# Fitting a nanobody to the helices of a bacterial ribosomal protein

A helical surface that mixes oily patches with charged side chains poses a chemical problem. A binder has to cover the nonpolar parts closely while giving any polar group it buries a partner to replace water. Here that surface belongs to a bacterial ribosomal protein, and the binder is a nanobody.

Target sequence: MKKGSGCSWQGTGKKGTEDSFQGAEKRQDANSYLTFEDLEVWKRASRLSANIYKELASLKDFGFKDQITRSGLSIPSNIAEGIERESNKECINFLQYAKGSCGELRTQIYIGLDIGYISDEIGKQWIKETRELSAMLVGLMRSKRNNGSKKAGKKGAGGSFQGTS

Starting nanobody: QVQLVESGGGLVQPGGSLRLSCAASGFTSSLSIMGWYRQAPGKQRELVARFVSPSRQIYADSVKGRFTISGDNAKNTVYLQMNSLKPEDTAVYYCNAFVFDVEDISASGFYWGQGTQVTVSS

Predicted structure:
Amino acid sequence: MKKGSGCSWQGTGKKGTEDSFQGAEKRQDANSYLTFEDLEVWKRASRLSANIYKELASLKDFGFKDQITRSGLSIPSNIAEGIERESNKECINFLQYAKGSCGELRTQIYIGLDIGYISDEIGKQWIKETRELSAMLVGLMRSKRNNGSKKAGKKGAGGSFQGTS
Amino acid sequence: QVQLVESGGGLVQPGGSLRLSCAASGFTSSLSIMGWYRQAPGKQRELVARFVSPSRQIYADSVKGRFTISGDNAKNTVYLQMNSLKPEDTAVYYCNAFVFDVEDISASGFYWGQGTQVTVSS
């Protein structure tokens, strides 16, 4: 049933809503907490990967198709791995890998444009998406670094967001 | 139905070599990223190497220069060549795949093999 190591967890989202992110409110997270599936950056990276695969499905250059789809898939897979890590340092390392995959994918999209495998309109959309994903990853990594600093300001900030451990 | 079958573990002296293999089957799509992780007793499972593509591999710092990951797309197989083994490399080694389902993104996820023991005796 579950995929492999049994990490599956169903957020308690109100009835089937695929609501992505609830604004960081204190919810039981492993089961009622946010998981990588709730992150906008993961959702967009996953959608981009699916779109690339579907758009190039009829491409006969299997080598190019294999390379570009693997680069695309590497983005959401590294995000998921990072979010599953316990330490912020390890999480940031995997997010850096995901950002590197954004650059690799963007390069392959430029090549696909030059050799006519990718139409100008679609290529423009995908290039923009890789840049936005990269920016979102930079922001997420910055947030992970700053949260470590914020723990020191314990004075109990009124406990709005996880003032509690 | 996704199945990951590892082979190649065993007992080896420090400085020796081993080659691990992992064959994947049961994917309805060719969209997967495969790699190797390890877990020593009392420690958290850690990434060893990930095969993204022939032009891109990721390695843990502790194994760079000693381990090489490679893939054979025709056989849905990845290999881990482990050279210059140290007692610190003793662990259960797990094959892993992140499998992406383009028709149902929510069905995407990580799959794990059962693990193969690598023991480097001192």
């Amino acid at each position: 049933m579950k995929k492999g190591s049994g990490c599956s967890w169903q957020g308690t989202g109100k009835k089937g809503t695929e609501d992505s992110f609830q604004g960081a409110e204190k919810r039981q997270d492993a089961n009622s907490y946010l998981t990588f599936e709730d992150l906008e950056v993961w959702k967009r990276a996953s959608r981009l990967s699916a779109n690339i695969y579907k758009e190039l499905a009829s491409l006969k250059d299997f080598g190019f198709k294999d390379q570009i789809t693997r680069s695309g898939l590497s983005i959401p897979s590294n995000i998921a791995e990072g979010i599953e890590r316990e330490s912020n340092k390890e999480c940031i390392n995997f997010l850096q890998y995901a950002k590197g995959s954004c650059g690799e994918l963007r390069t392959q999209i430029y090549i696909g444009l030059d050799i006519g495998y990718i139409s100008d309109e679609i290529g423009k959309q995908w290039i923009k998406e890789t840049r936005e994903l990269s920016a979102m990853l930079v922001g997420l990594m910055r947030s992970k670094r700053n949260n470590g600093s914020k723990k020191a300001g314990k004075k109990g900030a009124g406990g709005s967001f996880q003032g509690t451990s | 139905q996704v199945q990951l079958v590892e082979s190649g573990g065993g007992l080896v002296q420090p400085g020796g070599s081993l080659r691990l293999s992992c064959a994947a089957s049961g994917f309805t799509s060719s969209l997967s990223i495969m790699g190797w992780y390890r877990q020593a007793p009392g420690k958290q499972r850690e990434l060893v190497a990930r095969f993204v593509s022939p032009s891109r591999q990721i390695y843990a710092d502790s194994v760079k220069g000693r381990f090489t990951i490679s893939g054979d797309n025709a056989k849905n197989t990845v290999y881990l060549q482990m050279n210059s083994l140290k007692p610190e490399d003793t662990a259960v080694y797990y094959c892993n795949a992140f499998v992406f389902d383009v028709e149902d993104i929510s069905a995407s996820g990580f799959y794990w093999g059962q693990g193969t023991q690598v023991t480097v005796s001192s």

All structures and outcomes below come from computation, and none has been measured at the bench. Residues are numbered sequentially along each chain, without an antibody numbering scheme. Changes are always in the nanobody, and each design is compared with the baseline, the best design up to that point.

## F100L

Q: In CDR3, F100 rests against the target's S46, S49, A50 and L73. What does leucine do there?

A: Predicted affinity rises sharply, and this design becomes the baseline. L100 keeps the same partners, while the nanobody resettles and its F98 gains the target's W42, P76 and A80. A smaller nonpolar side chain probably lets the loop sit closer to the helices.

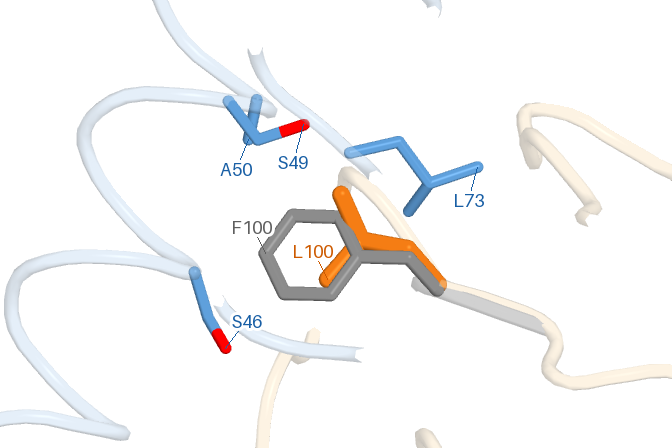
F100L by target S46, S49, A50 and L73, with the old binder laid onto the new pose: old side chain gray, new one orange, target residues blue. In every panel, a dashed line is a polar contact in that particular model; some don't hold up in repeat predictions, and the text doesn't count them.

## Y111D

Q: Y111, in CDR3, has no lasting contact with the target. Does aspartate make a difference?

A: Predicted affinity holds level, so the baseline stays. D111 finds no partner either, which probably explains the tolerance, although the binder's S32 loses a backbone hydrogen bond to target R70.

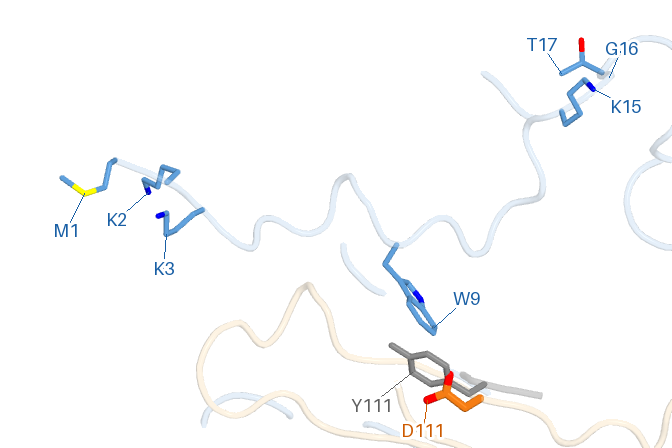
Y111D, with target residues including K2, K3, W9 and K15.

## E103T

Q: E103, also in CDR3, forms a salt bridge with target K54. What happens with threonine?

A: The calculation disfavors the change, and it is dropped. Short and uncharged, T103 makes no regular contact, so the missing charge pair is a likely cause.

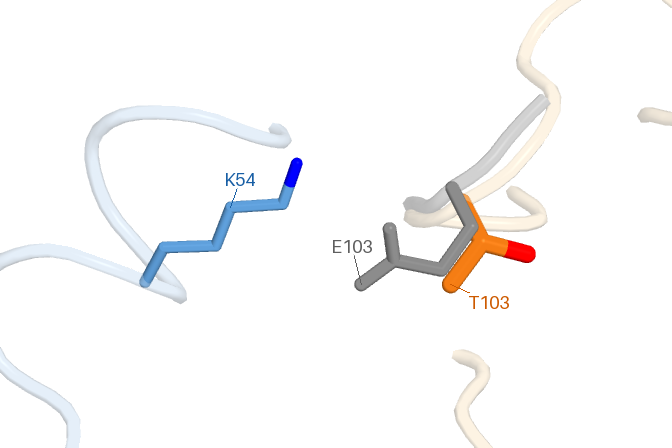
E103T and target K54.

## I33L, R56I, E103D and F110N

Q: I33 in CDR1 touches target L73 and S74. R56 in CDR2 hydrogen-bonds to target Y97 and S101 and pairs with E104. E103 pairs with target K54, and F110 in CDR3 covers target F36, A80 and E81. How do the replacements fare together?

A: Predicted affinity falls steeply, and none is kept. L33 and D103 preserve the old contacts, but I56 merely leans on target E104, and N110 lets go altogether. Either loss could matter, and this design cannot separate them.

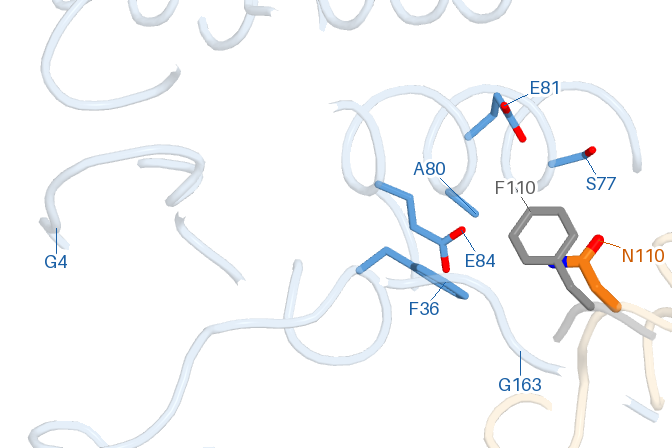
F110N, with target residues including F36, A80 and E81.

## S108H

Q: S108, in CDR3, sits against target W42. What about histidine?

A: The change is computed to be very unfavorable and is discarded. H108 only grazes target Q10, and the binder's F98 and L100 lose target A80 and S46, respectively. The ring may be too bulky for the serine's place.

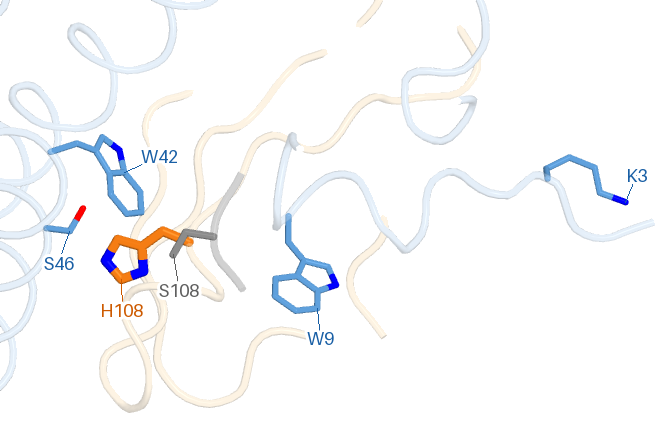
S108H, with target K3, W9, W42 and S46.

## I105H

Q: I105, in CDR3, lies along target K43, S46 and R47. How does histidine compare?

A: The calculation strongly disfavors it, so isoleucine stays. H105 just brushes target W42 and S46. A flat, rigid ring may fit poorly along this stretch of helix.

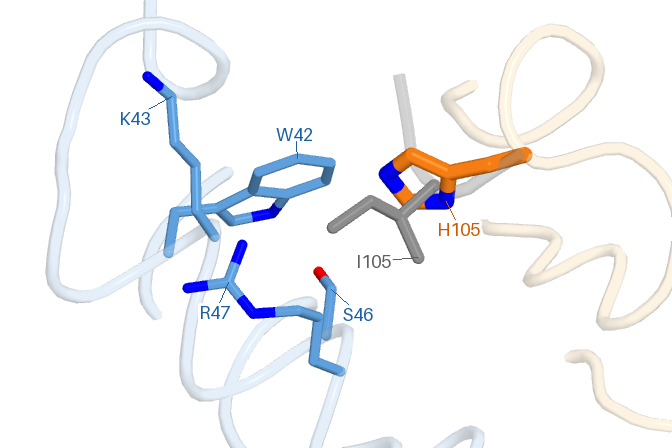
I105H, with target W42, K43, S46 and R47.

## I33V, S53T, R56Y and G109A

Q: I33 touches target L73 and S74, while R56 bonds to target Y97, S101 and E104. S53 in CDR2 meets target R70, and G109 in CDR3 skims target F36. What is the combined effect?

A: The set is predicted to be harmless but no better, and the baseline stands. V33 keeps only target L73, T53 moves to target Q67, and A109 has no partner. Y56 trades the salt bridge for nonpolar contact with target S101 and E104, plus a hydrogen bond to the S101 backbone. Gains and losses may cancel.

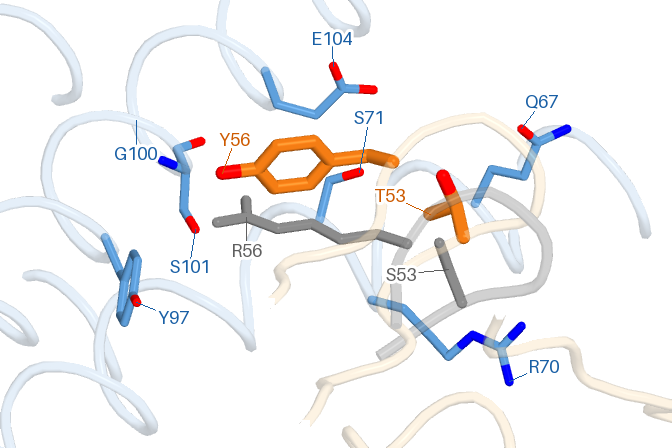
R56Y and S53T, with target residues including Q67, R70, S101 and E104.

## S53D, R56L, L100H and E103W

Q: S53 meets target R70, R56 and E103 pair with target E104 and K54, and L100 occupies the patch around target L73. What follows when all are replaced?

A: Predicted affinity drops sharply, and the set is rejected. The calculation cannot place this nanobody reliably, so there are no contacts to interpret. Removing charge pairs while making position 100 more polar is a plausible cause.

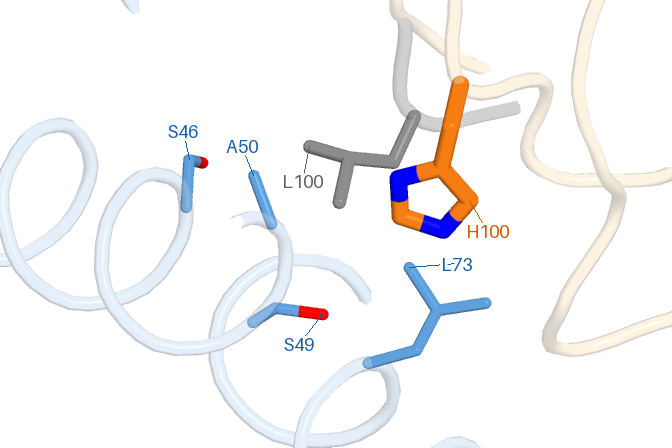
L100H laid onto the earlier design's pose, with target S46, S49, A50 and L73.

## S29F, S53T, V102I and G109A

Q: S29 in CDR1 has no regular partner, S53 meets target R70, and G109 skims target F36. V102 in CDR3 touches target A50, Y53 and K54. How does this combination do?

A: Predicted affinity rises, and all four changes enter the baseline. F29 grazes target R70, T53 adds target Q67, I102 keeps valine's partners, and A109 is unengaged. Target Y53 also gains contact with the binder's L100 and a hydrogen bond from the backbone of its S30. Better coverage of that tyrosine may help, but no single change can be credited.

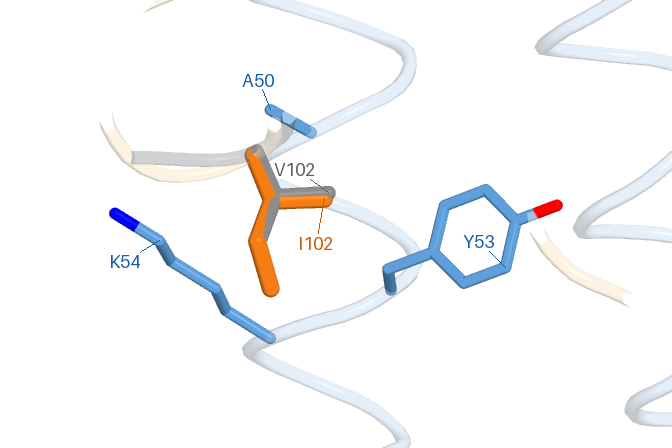
V102I, with target A50, Y53 and K54.

## A109G

Q: A109 makes no lasting contact. Does returning to glycine matter?

A: The computed outcome is essentially unchanged, and alanine stays. G109 again skims target F36. This suggests that the previous gain does not depend on G109A.

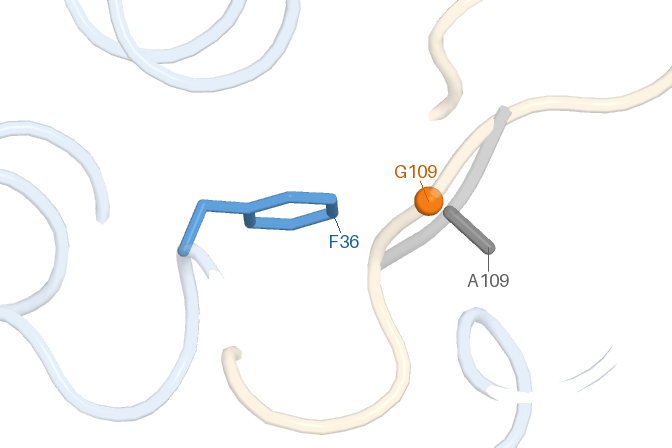
A109G and target F36.

## F110K

Q: F110 covers target F36, A80 and E81. What does lysine do in its place?

A: The change is computed to be neutral and is not adopted. K110 forms salt bridges with target E81 and E84, but the nonpolar contacts go, as does the bridge from the binder's R50 to E81. The new interactions seem only to replace the old.

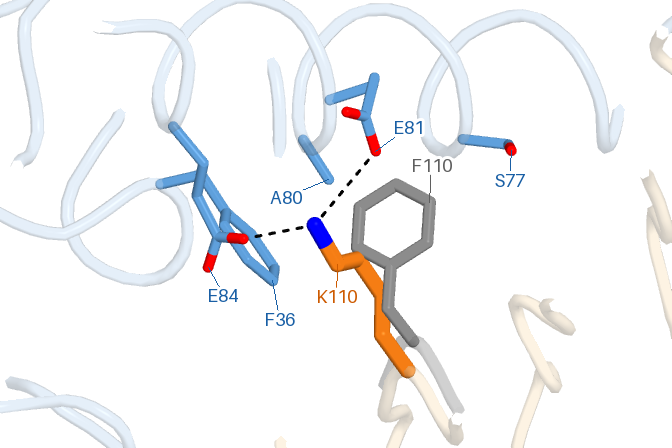
F110K, with target F36, S77, A80, E81 and E84.

## F110I

Q: And if F110, against the same target F36, A80 and E81, becomes isoleucine?

A: The calculation favors this change, giving a new baseline. I110 keeps those partners. As the nanobody adjusts, its N96 hydrogen-bonds to target E81, and its F51 backbone to target R70. The smaller side chain may let these polar groups meet while still covering the patch.

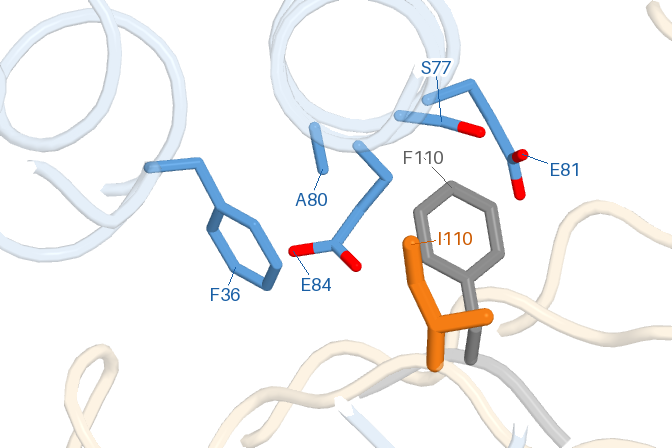
F110I, with target F36, S77, A80, E81 and E84.

## I105V

Q: I105 still lies along target K43, S46 and R47. What if it is shortened to valine?

A: Predicted affinity hardly moves, and the baseline remains. V105 keeps target S46 and R47, so the contact with K43 appears dispensable.

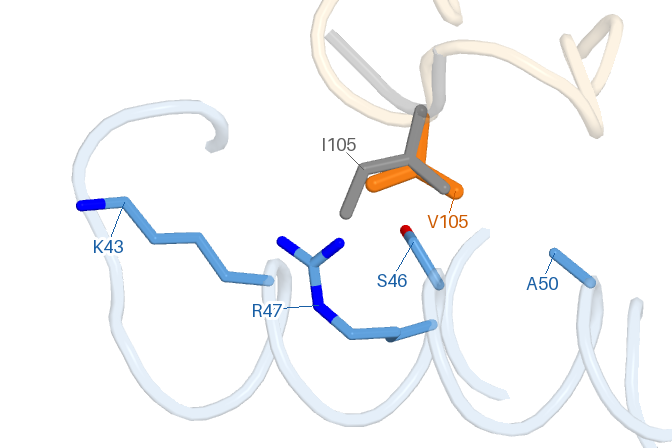
I105V, with target K43, S46, R47 and A50.

## S30F, L31I, I33W and R50K

Q: In CDR1, S30 and L31 engage target Y53, and I33 touches target L73, S74 and S77. R50 in CDR2 hydrogen-bonds to target S77 and N78 and pairs with E81. How do these changes fare?

A: Together they are predicted to be very harmful, and none is retained. I31 and W33 reach additional target residues, but F30 disengages and K50 keeps only target E81. The binder's S32 and F51 lose their backbone bonds to target R70. Extra bulk probably cannot repay the lost hydrogen bonds, though the blame cannot be divided.

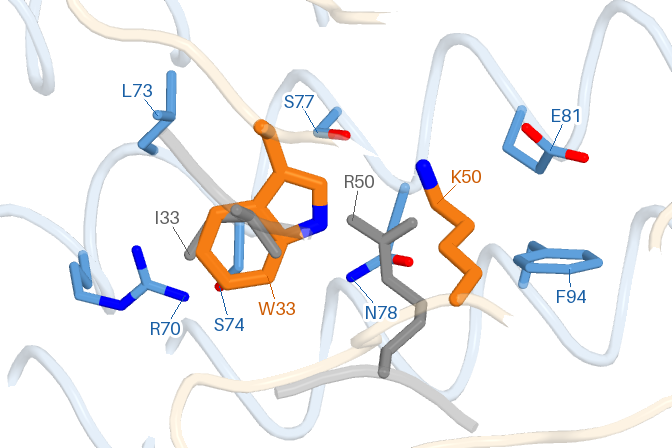
I33W and R50K, with target residues including R70, L73, S77, N78 and E81.

## E103D

Q: E103 pairs with target K54. What happens with the shorter aspartate?

A: The change is predicted to be harmless, with no gain to carry forward. D103 keeps the salt bridge. Alongside E103T, this suggests that charge matters more than length here.

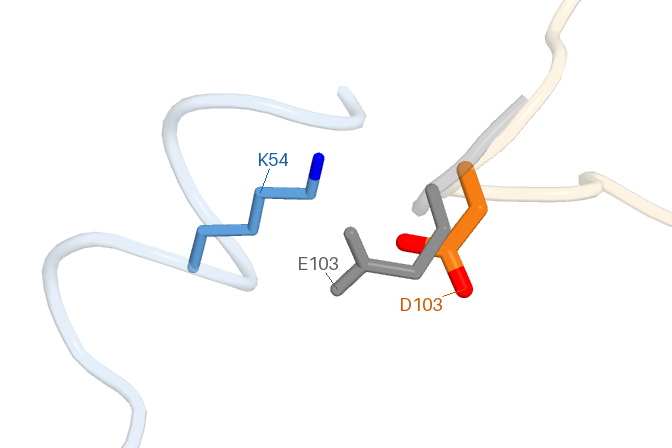
E103D and target K54.

## I105Q

Q: How does glutamine compare with I105 beside target K43, S46 and R47?

A: Predicted affinity is about the same, so isoleucine stays. Q105 touches target S46, R47 and A50, suggesting that histidine's trouble was shape more than polarity. The binder's E103 loses its bridge to target K54 without a net cost, which these contacts do not fully explain.

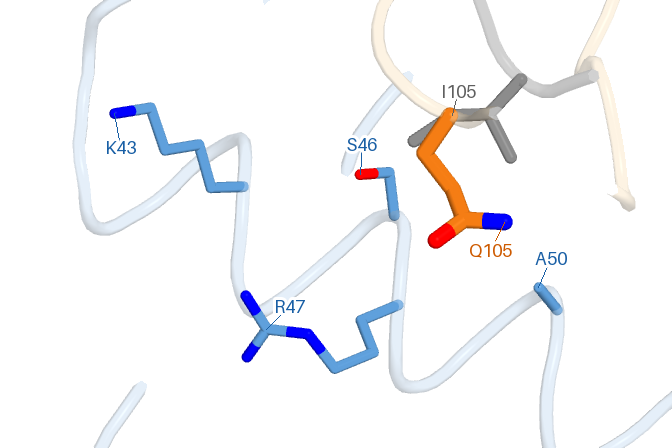
I105Q, with target K43, S46, R47 and A50.

## L100K

Q: L100 now touches target S46, S49, Y53 and L73. What does lysine do here?

A: Predicted affinity falls a long way, and leucine is kept. K100 retains only target S46 and L73, and the binder's F51 and N96 lose their hydrogen bonds. A charge with no acidic partner probably suits this uncharged patch poorly.

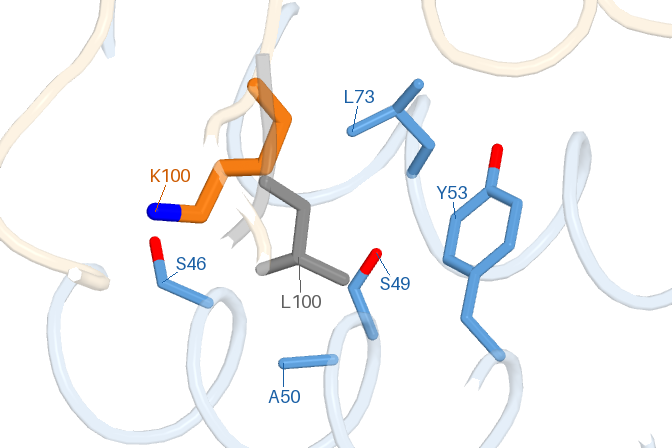
L100K, with target S46, S49, A50, Y53 and L73.

## L31E, N96G, E103L and I105L

Q: L31 touches target Y53, N96 in CDR3 bonds to target E81, E103 pairs with target K54, and I105 lies along target K43, S46 and R47. What comes of changing them together?

A: The combination is computed to be strongly unfavorable and is set aside. E31 still meets target Y53, and L105 keeps target S46 and R47, but G96 and L103 have no partners. The binder's I102 also loses its backbone bond to target K54. These polar losses may add up, though none is isolated here.

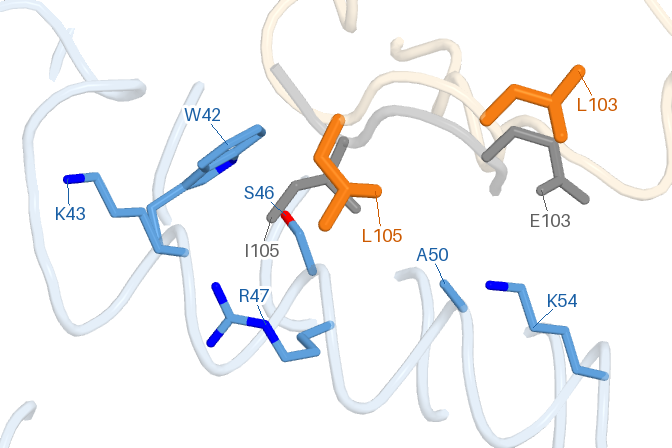
I105L and E103L, with target residues including S46, R47 and K54.

## What this target wants

The best design is the one produced by F110I. It carries S29F, S53T, F100L, V102I, G109A and F110I, and its predicted affinity is far above the starting nanobody's, with a confidently modelled interface.

Final nanobody: QVQLVESGGGLVQPGGSLRLSCAASGFTFSLSIMGWYRQAPGKQRELVARFVTPSRQIYADSVKGRFTISGDNAKNTVYLQMNSLKPEDTAVYYCNAFVLDIEDISASAIYWGQGTQVTVSS

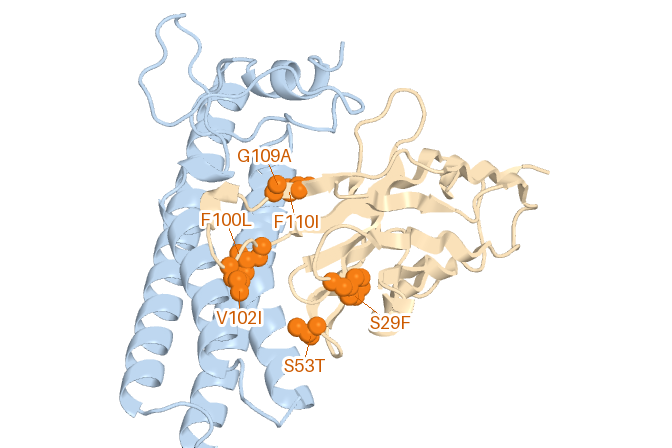
The whole final complex, with the target pale blue, the binder pale orange and the side chains that differ from the start as orange spheres.

The predictions favor medium-sized aliphatic side chains in CDR3: leucine at 100, by target Y53 and L73, and isoleucine at 110, by target F36, A80 and E81. Each outperforms phenylalanine. The binder's L31, I33, F98 and I102 extend this nonpolar surface, though their separate contributions are untested.

Polar contacts surround that surface. The calculation prefers an acid at binder position 103, facing target K54. In the final model, the binder's Y37, R50 and N96 converge on target E81, its R56 pairs with target E104, and its CDR1 and CDR2 backbones hold target R70. Binder positions 109 and 111 appear permissive, and 105 accepts valine or glutamine.

The predictions argue against lysine at binder position 100, histidine at 105 or 108, and combinations that strip away several polar contacts without replacing them.